# Interface variants of a minibinder against phosphopantetheine adenylyltransferase

Target, phosphopantetheine adenylyltransferase from *Thermomicrobium roseum*: MSHRALYPGTFDPITNGHVDVVQRAARLFDFLIVGIYAGHEGRAKQPLFSAEERRFLAEQALRHLPNVRVDVFSGLAVDYARAVGAQAIVRGLRAVSDFEYEFSLAHMYRHLAPDVDVVCLMTSSQYSFISSSMIKEVAQLGGNLTGLVPDHVAEALVQKFRTLVRE

Starting binder, 80 residues: GLEEAIEAFKEALQRHMELIAEIMKKNPKFDEDKFFYKHDVIVYFILNSGNEEETIKSLKDGTKQAKELIKELEEILASQ

Here is the predicted structure of the unmutated complex.
């Protein structure tokens, strides 16, 4: 494709599953924006990492991809996609069970922004079990993060939980 | 139609995942990343709820690409 795309998410933190999606999407589009949600409107839980920390961690993880940029945004992903000239929003598809959810989401996006497509990418099965929530839990318990996140992200998690334990 | 295209894609996706799992049982060192990069194939589809014909076409194209990967995985499994 010769278009610009948006891959939105919290990325708290970015994982090897996210990197897999980005690497695939970077081969499909001329330019890919990895969009980090600035905050979680109306949600009780704060991210473990600040938006700036999440941006830095993602930038380091993706520096090998020359057509990828990381940005922080607020509000609806479809509104941001339009603001940055992205014709598509990228989603990762881990399993058949994700299909129905992604189809429903595309219907909602069509209602909100009919000029923005949803592109669903099949991802590597080895990352199907990785989520930022699980990664944070493993890190908090002192577990081995090798292969789950980029090395610098693993280091950042260790340091973050050392700081929180100190209270 | 759309329903047929969806089912075909789901079947190909499920077969692909089953093959990977079976290969890894026999060869736990199978490198899934190396496999995907070697074949230079990205399986995807485009959801455009306002244009059913384009959605159907993208699902059929994604299914064709998934089947190409399935053929390669079947050869790898047979060689183990």
């Amino acid at each position: 494709m010769s278009h610009r795309a948006l891959y939105p998410g919290t990325f708290d933190p970015i994982t090897n599953g996210h990197v897999d999606v980005v690497q695939r999407a970077a081969r499909l589009f001329d330019f890919l924006i990895v969009g980090i949600y600035a905050g979680h409107e109306g949600r009780a839980k704060q991210p473990l990492f600040s938006a700036e920390e999440r941006r830095f961690l993602a930038e380091q993880a993706l520096r090998h991809l020359p057509n990828v940029r990381v940005d922080v945004f607020s509000g609806l992903a479809v509104d941001y996609a339009r603001a940055v000239g992205a014709q598509a929003i990228v989603r990762g598809l881990r399993a058949v069970s994700d299909f129905e959810y992604e189809f429903s989401l595309a219907h909602m996006y069509r209602h909100l922004a009919p000029d923005v497509d949803v592109v669903c990418l099949m991802t590597s099965s080895q990352y199907s079990f990785i989520s930022s929530s699980m990664i944070k839990e493993v890190a908090q318990l002192g577990g081995n993060l090798t292969g789950l996140v980029p090395d610098h992200v693993a280091e950042a998690l260790v340091q973050k939980f050392r700081t929180l334990v100190r209270e | 139609g759309l329903e047929e295209a969806i089912e075909a894609f789901k079947e190909a996706l499920q077969r692909h995942m089953e093959l990977i799992a079976e290969i890894m049982k026999k060869n736990p060192k199978f490198d899934e990343d190396k496999f995907f990069y070697k074949h230079d194939v990205i399986v995807y589809f485009i959801l455009n709820s306002g244009n059913e014909e384009e959605t159907i076409k993208s699902l059929k194209d994604g299914t064709k690409q998934a089947k190409e990967l399935i053929k390669e995985l079947e050869e790898i499994l047979a060689s183990q």

The site combines target strand residues Asp117 to Met122, the loop after them and flanking helices. In the starting model, binder helix 1 lies against target Ala95, Val96 and Phe99. Binder helix 2 extends from target Ser124 and Ser125, past Arg24 and Arg27, and along the strand. All structures and binding effects described here are predicted by computation, and none has been measured.

Each mutant is compared with the parent sequence, meaning the best design up to that point.

## Helix 2 and the edges of the site

With E32I/F36L, the modelled interface deteriorates. In the parent sequence, Glu32 hydrogen-bonds to target Ser124 and Ser125, while Phe36 rests against target Arg24 and Ser124. Isoleucine cannot make those side-chain hydrogen bonds, but the mutant has no reliable placement, and the effects of the two mutations cannot be separated.

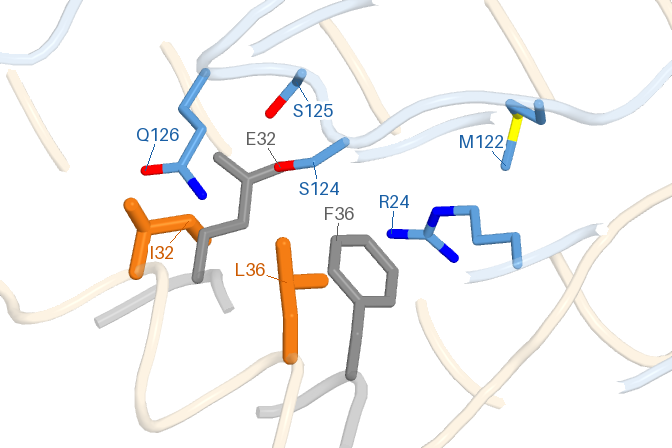
E32I/F36L near target Arg24, Ser124 and Ser125, with old side chains gray, new ones orange and target residues blue. In every panel, a dashed line is a polar contact in that particular model; only those that persist from model to model count as bonds in the text.

D40S also makes the modelled interface deteriorate. Binder Asp40 forms a salt bridge with target Arg27, which a short, neutral serine cannot preserve. The mutant's position is too uncertain to show whether anything replaces it.

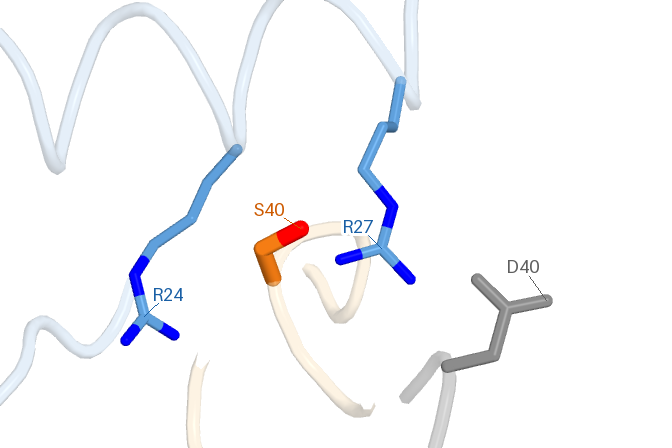
D40S, laid onto the parent pose, beside target Arg24 and Arg27.

The modelled interface deteriorates with E32L. Binder Leu32 touches target Gln126 but gives up the hydrogen bonds around Ser124 and Ser125, and binder Tyr37 loses its hydrogen bond to target Gln23. A nonpolar contact appears to be a poor substitute at this hydroxyl-rich patch.

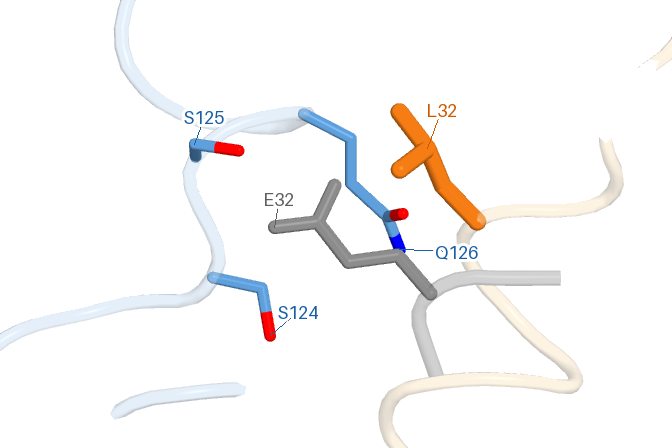
E32L beside target Ser124, Ser125 and Gln126.

F9W/S49D causes a large deterioration in the modelled interface. Binder Phe9 originally grazes target Leu93, and binder Ser49 lies against target Arg110. Aspartate near arginine might seem favorable, but no dependable complex emerges, leaving the cause unresolved.

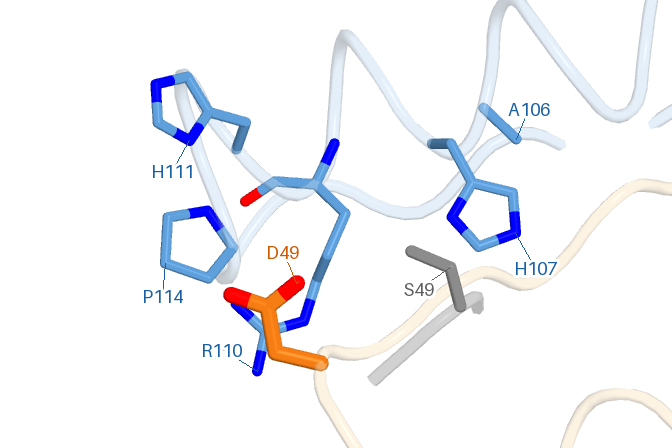
S49D, laid onto the parent pose, near target Ala106, His107 and Arg110.

For L59Y, in helix 3, the modelled interface deteriorates. Binder Leu59 makes only glancing contact with target Phe99, and the mutant cannot be placed with confidence. Tyrosine may disturb the binder's own packing, though the contacts do not establish this.

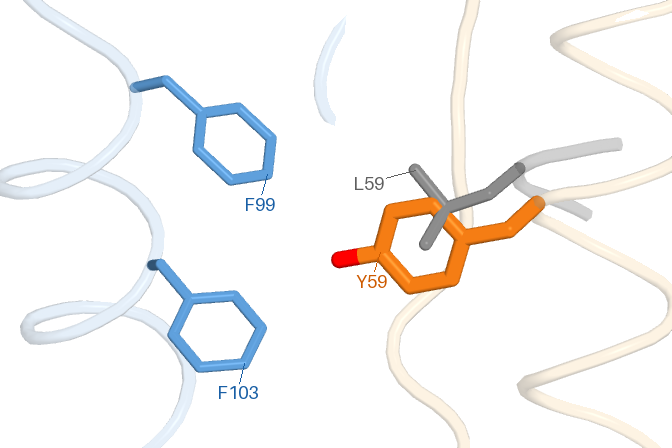
L59Y near target Phe99 and Phe103.

Combining mutations as I6L/E32Y makes the modelled interface deteriorate. The pair alters both binder Ile6, which meets target Phe99, and binder Glu32, which bonds to the target serines. The new geometry is uncertain, but losing glutamate is a plausible contributor, given E32L.

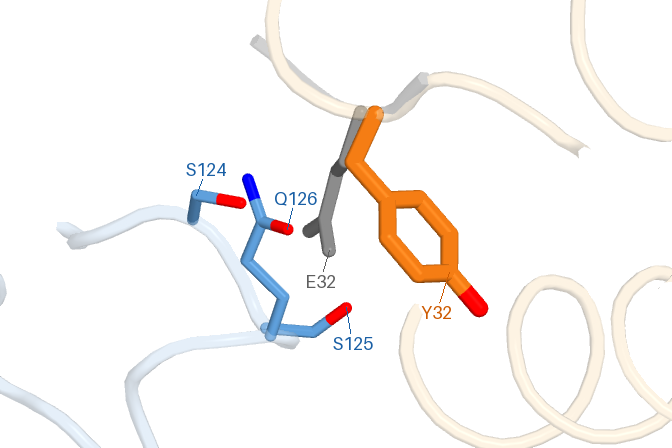
E32Y beside target Ser124, Ser125 and Gln126.

## Along the target strand

The modelled interface deteriorates under V43F. Binder Val43 sits against target Met122, and their backbones share a hydrogen bond. A phenyl ring could crowd so close an approach, although there is no trustworthy mutant pose to confirm it.

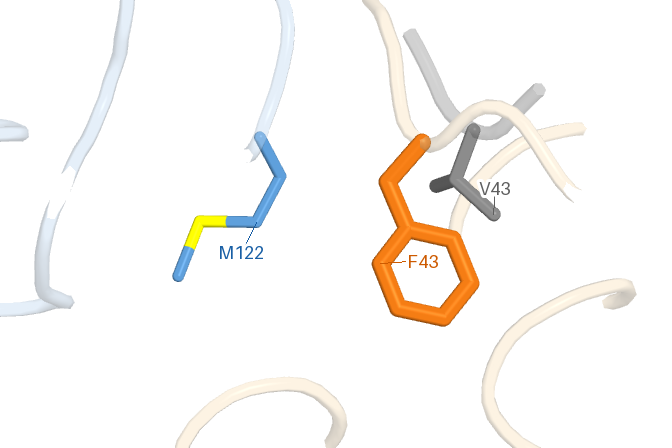
V43F beside target Met122.

I42Y likewise brings a deterioration of the modelled interface. Binder Ile42 nestles against target Arg24, Arg27 and Leu28. The longer, rigid tyrosine may fit that helical surface poorly, but its contacts cannot be assigned reliably.

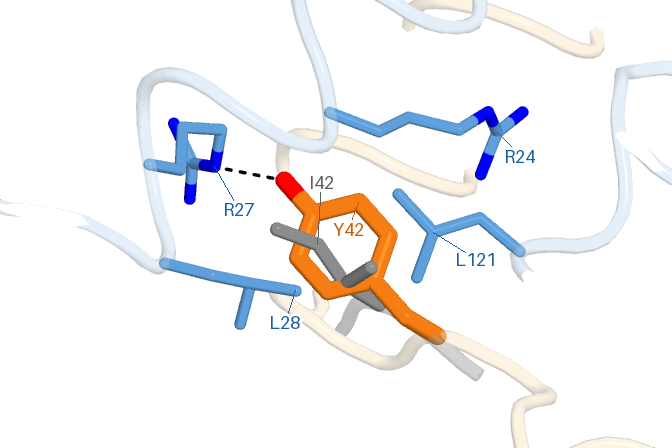
I42Y near target Arg24, Arg27, Leu28 and Leu121.

With D40N, the modelled interface improves greatly, and this mutant becomes the parent sequence. Binder residue 40 gives up its salt bridge with target Arg27, instead lying against Leu121 and hydrogen-bonding to the Met122 backbone. The binder shifts, moving its Leu13 from target Met122 to Phe99 and bringing its Met17 against target Met122. Asparagine is about the size of aspartate, but its neutral amide can donate a hydrogen bond, which probably suits the edge of a strand better.

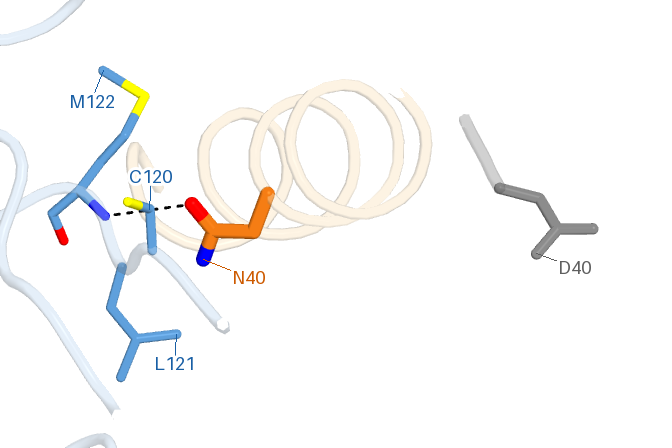
D40N beside target Cys120, Leu121 and Met122, with the old binder laid onto the new pose.

## Around target Met122 and the neighboring serines

The modelled interface deteriorates sharply with L13F/N48Y. Binder Leu13 contacts target Val96 and Phe99, whereas Phe13, in a shifted pose, meets target Leu93 through Val96 and Met122. Binder Tyr48 still touches target Asp117 but lacks the asparagine's contact with Arg110 and hydrogen bond to the Val118 backbone. That lost bond may matter, though this mutant alone cannot apportion the effect.

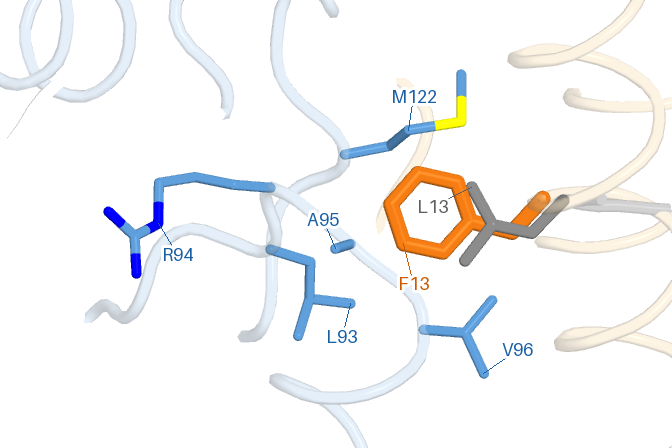
L13F near target Leu93, Val96 and Met122, with the old binder laid onto the new pose.

F36N improves the modelled interface and is carried forward alongside D40N. Binder Phe36 spans target Met122, Thr123 and Ser124, while Asn36 touches only Met122. A small polar residue may be easier to accommodate beside this polar loop, but no new contact explains the gain.

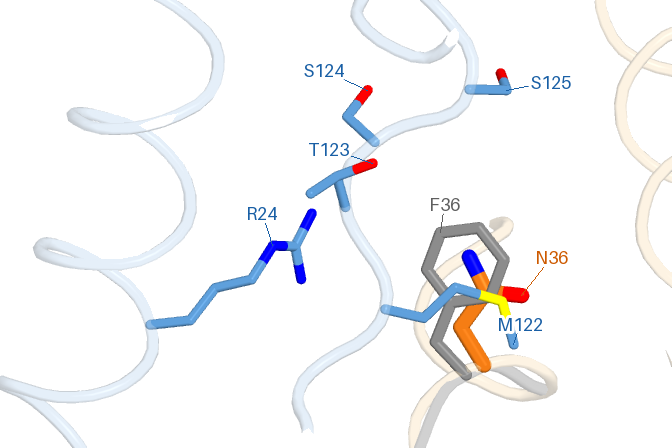
F36N beside target Met122, Thr123 and Ser124.

L13F alone leaves the modelled interface essentially unchanged and is not retained. Binder Phe13 keeps the leucine's current contacts with target Leu93, Val96 and Phe99 and adds Met122, while binder Met17 loses its contact with that methionine. This even trade points toward N48Y, or the combination, as the problem in L13F/N48Y, although the parent sequences differ.

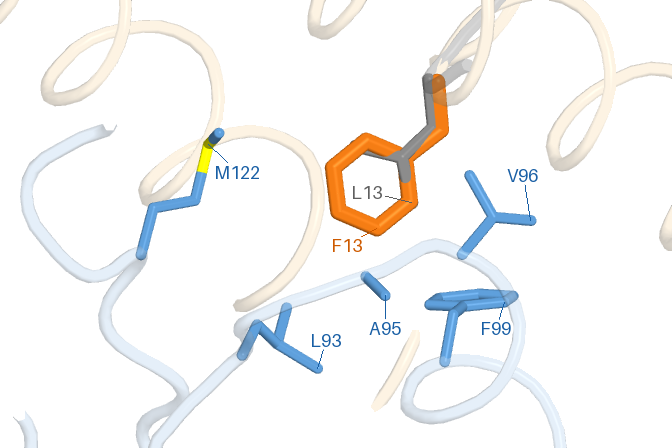
L13F among target Leu93, Val96, Phe99 and Met122.

With E32H, the modelled interface deteriorates. Binder His32 only brushes target Arg24 and Ser124, and the glutamate's hydrogen bonds to Ser124 and Ser125 disappear. Polarity alone seems insufficient without the reach and acceptor geometry of the carboxylate.

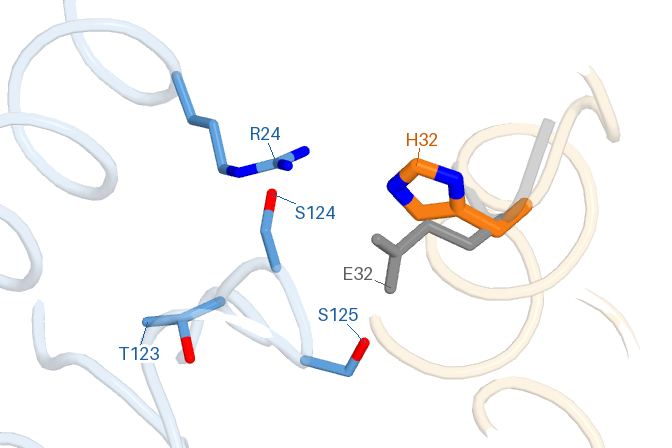
E32H near target Arg24, Ser124 and Ser125.

The modelled interface holds about level with M17L, so the parent sequence keeps Met17. Either side chain contacts target Ala95 and Met122, suggesting that both supply adequate nonpolar surface. Additions elsewhere, including a hydrogen bond from binder Asn48 to target Arg110, bring no clear benefit.

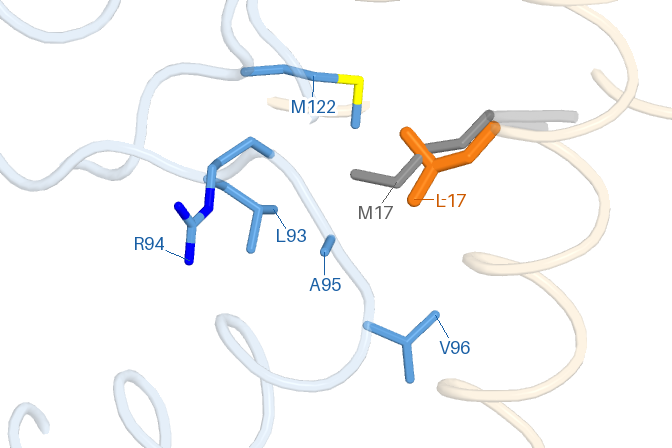
M17L near target Arg94, Ala95 and Met122.

E32Q/Y37E makes the modelled interface deteriorate markedly. Binder Gln32 hydrogen-bonds to target Ser125 and the Gln126 backbone but loses Ser124. Binder Tyr37 lightly touches target Arg24 and Arg27, whereas Glu37 finds no stable partner. The pose also shifts, separating binder Leu13 from target Val96 and Phe99. Either mutation could drive this rearrangement.

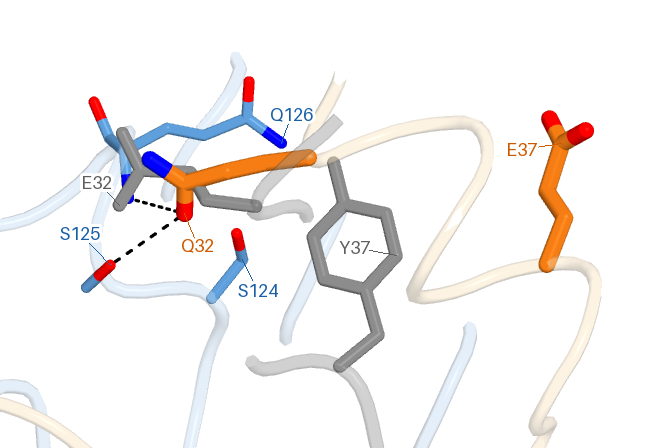
E32Q/Y37E with target Ser124, Ser125 and Gln126, the old binder laid onto the new pose.

## The aromatic helix face and the adjoining strand

The modelled interface improves with I6Y/H39M, and both mutations enter the parent sequence. Binder Ile6 now reaches only target Phe103, while Tyr6 contacts Phe99 as well. Binder residue 39 lies against target Met122 before and after, and binder Lys10 and Val43 gain contact with target Phe99. Broader aromatic packing and a less polar neighbor for target Met122 are both plausible explanations, and neither is isolated.

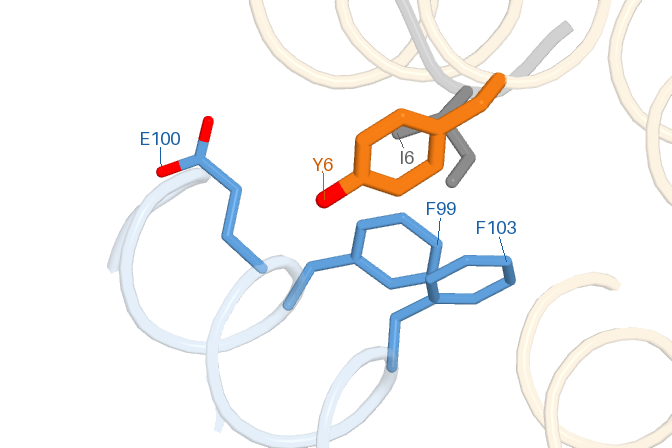
I6Y beside target Phe99, Glu100 and Phe103.

Under N40Y, the modelled interface deteriorates, so Asn40 stays. Binder Tyr40 keeps contact with target Leu121 and adds Leu28, but loses the hydrogen bond to the Met122 backbone. That bond appears to be worth more than the extra nonpolar contact.

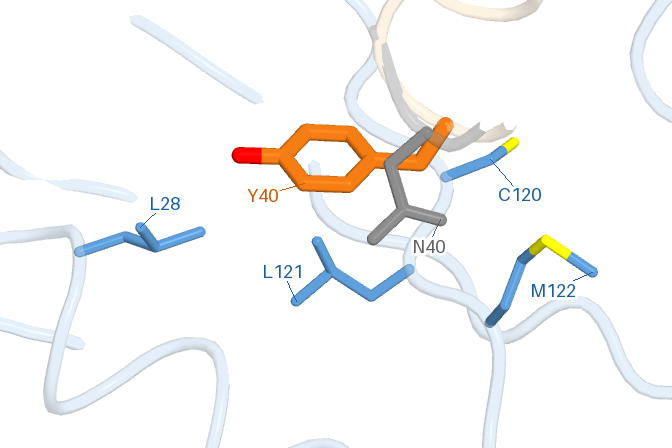
N40Y near target Leu28, Leu121 and Met122.

## The interface as a whole

The best design carries I6Y/F36N/H39M/D40N. Its modelled interface is greatly improved over the start and is predicted with confidence.

Final binder: GLEEAYEAFKEALQRHMELIAEIMKKNPKFDEDKFNYKMNVIVYFILNSGNEEETIKSLKDGTKQAKELIKELEEILASQ

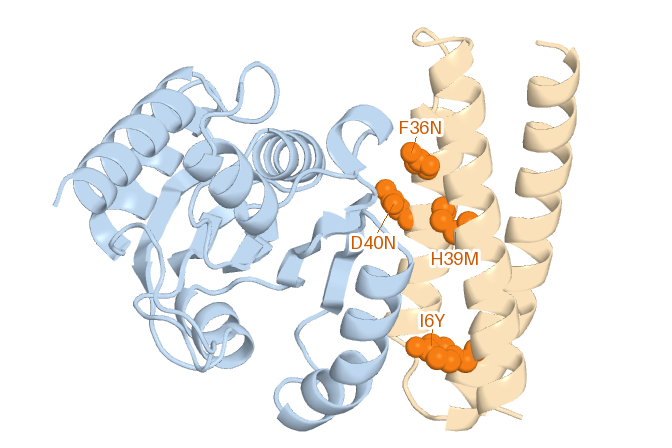
The final complex, with the target pale blue, the binder pale orange and side chains that differ from the start as orange spheres.

The predictions favor a binder that combines nonpolar coverage with well-placed hydrogen bonds. Target Phe99 and Phe103 are covered by aromatic and aliphatic binder residues, including Tyr6, Phe9, Leu13, Val43, Ile46, Leu47 and Leu59, beside a salt bridge from binder Lys10 to target Glu100. Binder His16, Met17, Asn36 and Met39 surround target Met122, with asparagine preferred to phenylalanine at position 36. Phenylalanine at binder position 13 and leucine at 17 are each tolerated without benefit.

Among polar binder residues, the predictions most clearly favor Asn40 against the target Met122 backbone and Glu32 against target Ser124 and Ser125. Binder Asn48, bonded to the target Val118 backbone, also seems worth keeping, on less direct evidence. The models disfavor replacing Glu32, placing aspartate, serine or tyrosine at position 40 and, at least in the starting design, introducing aromatic bulk at binder positions 42, 43 or 59.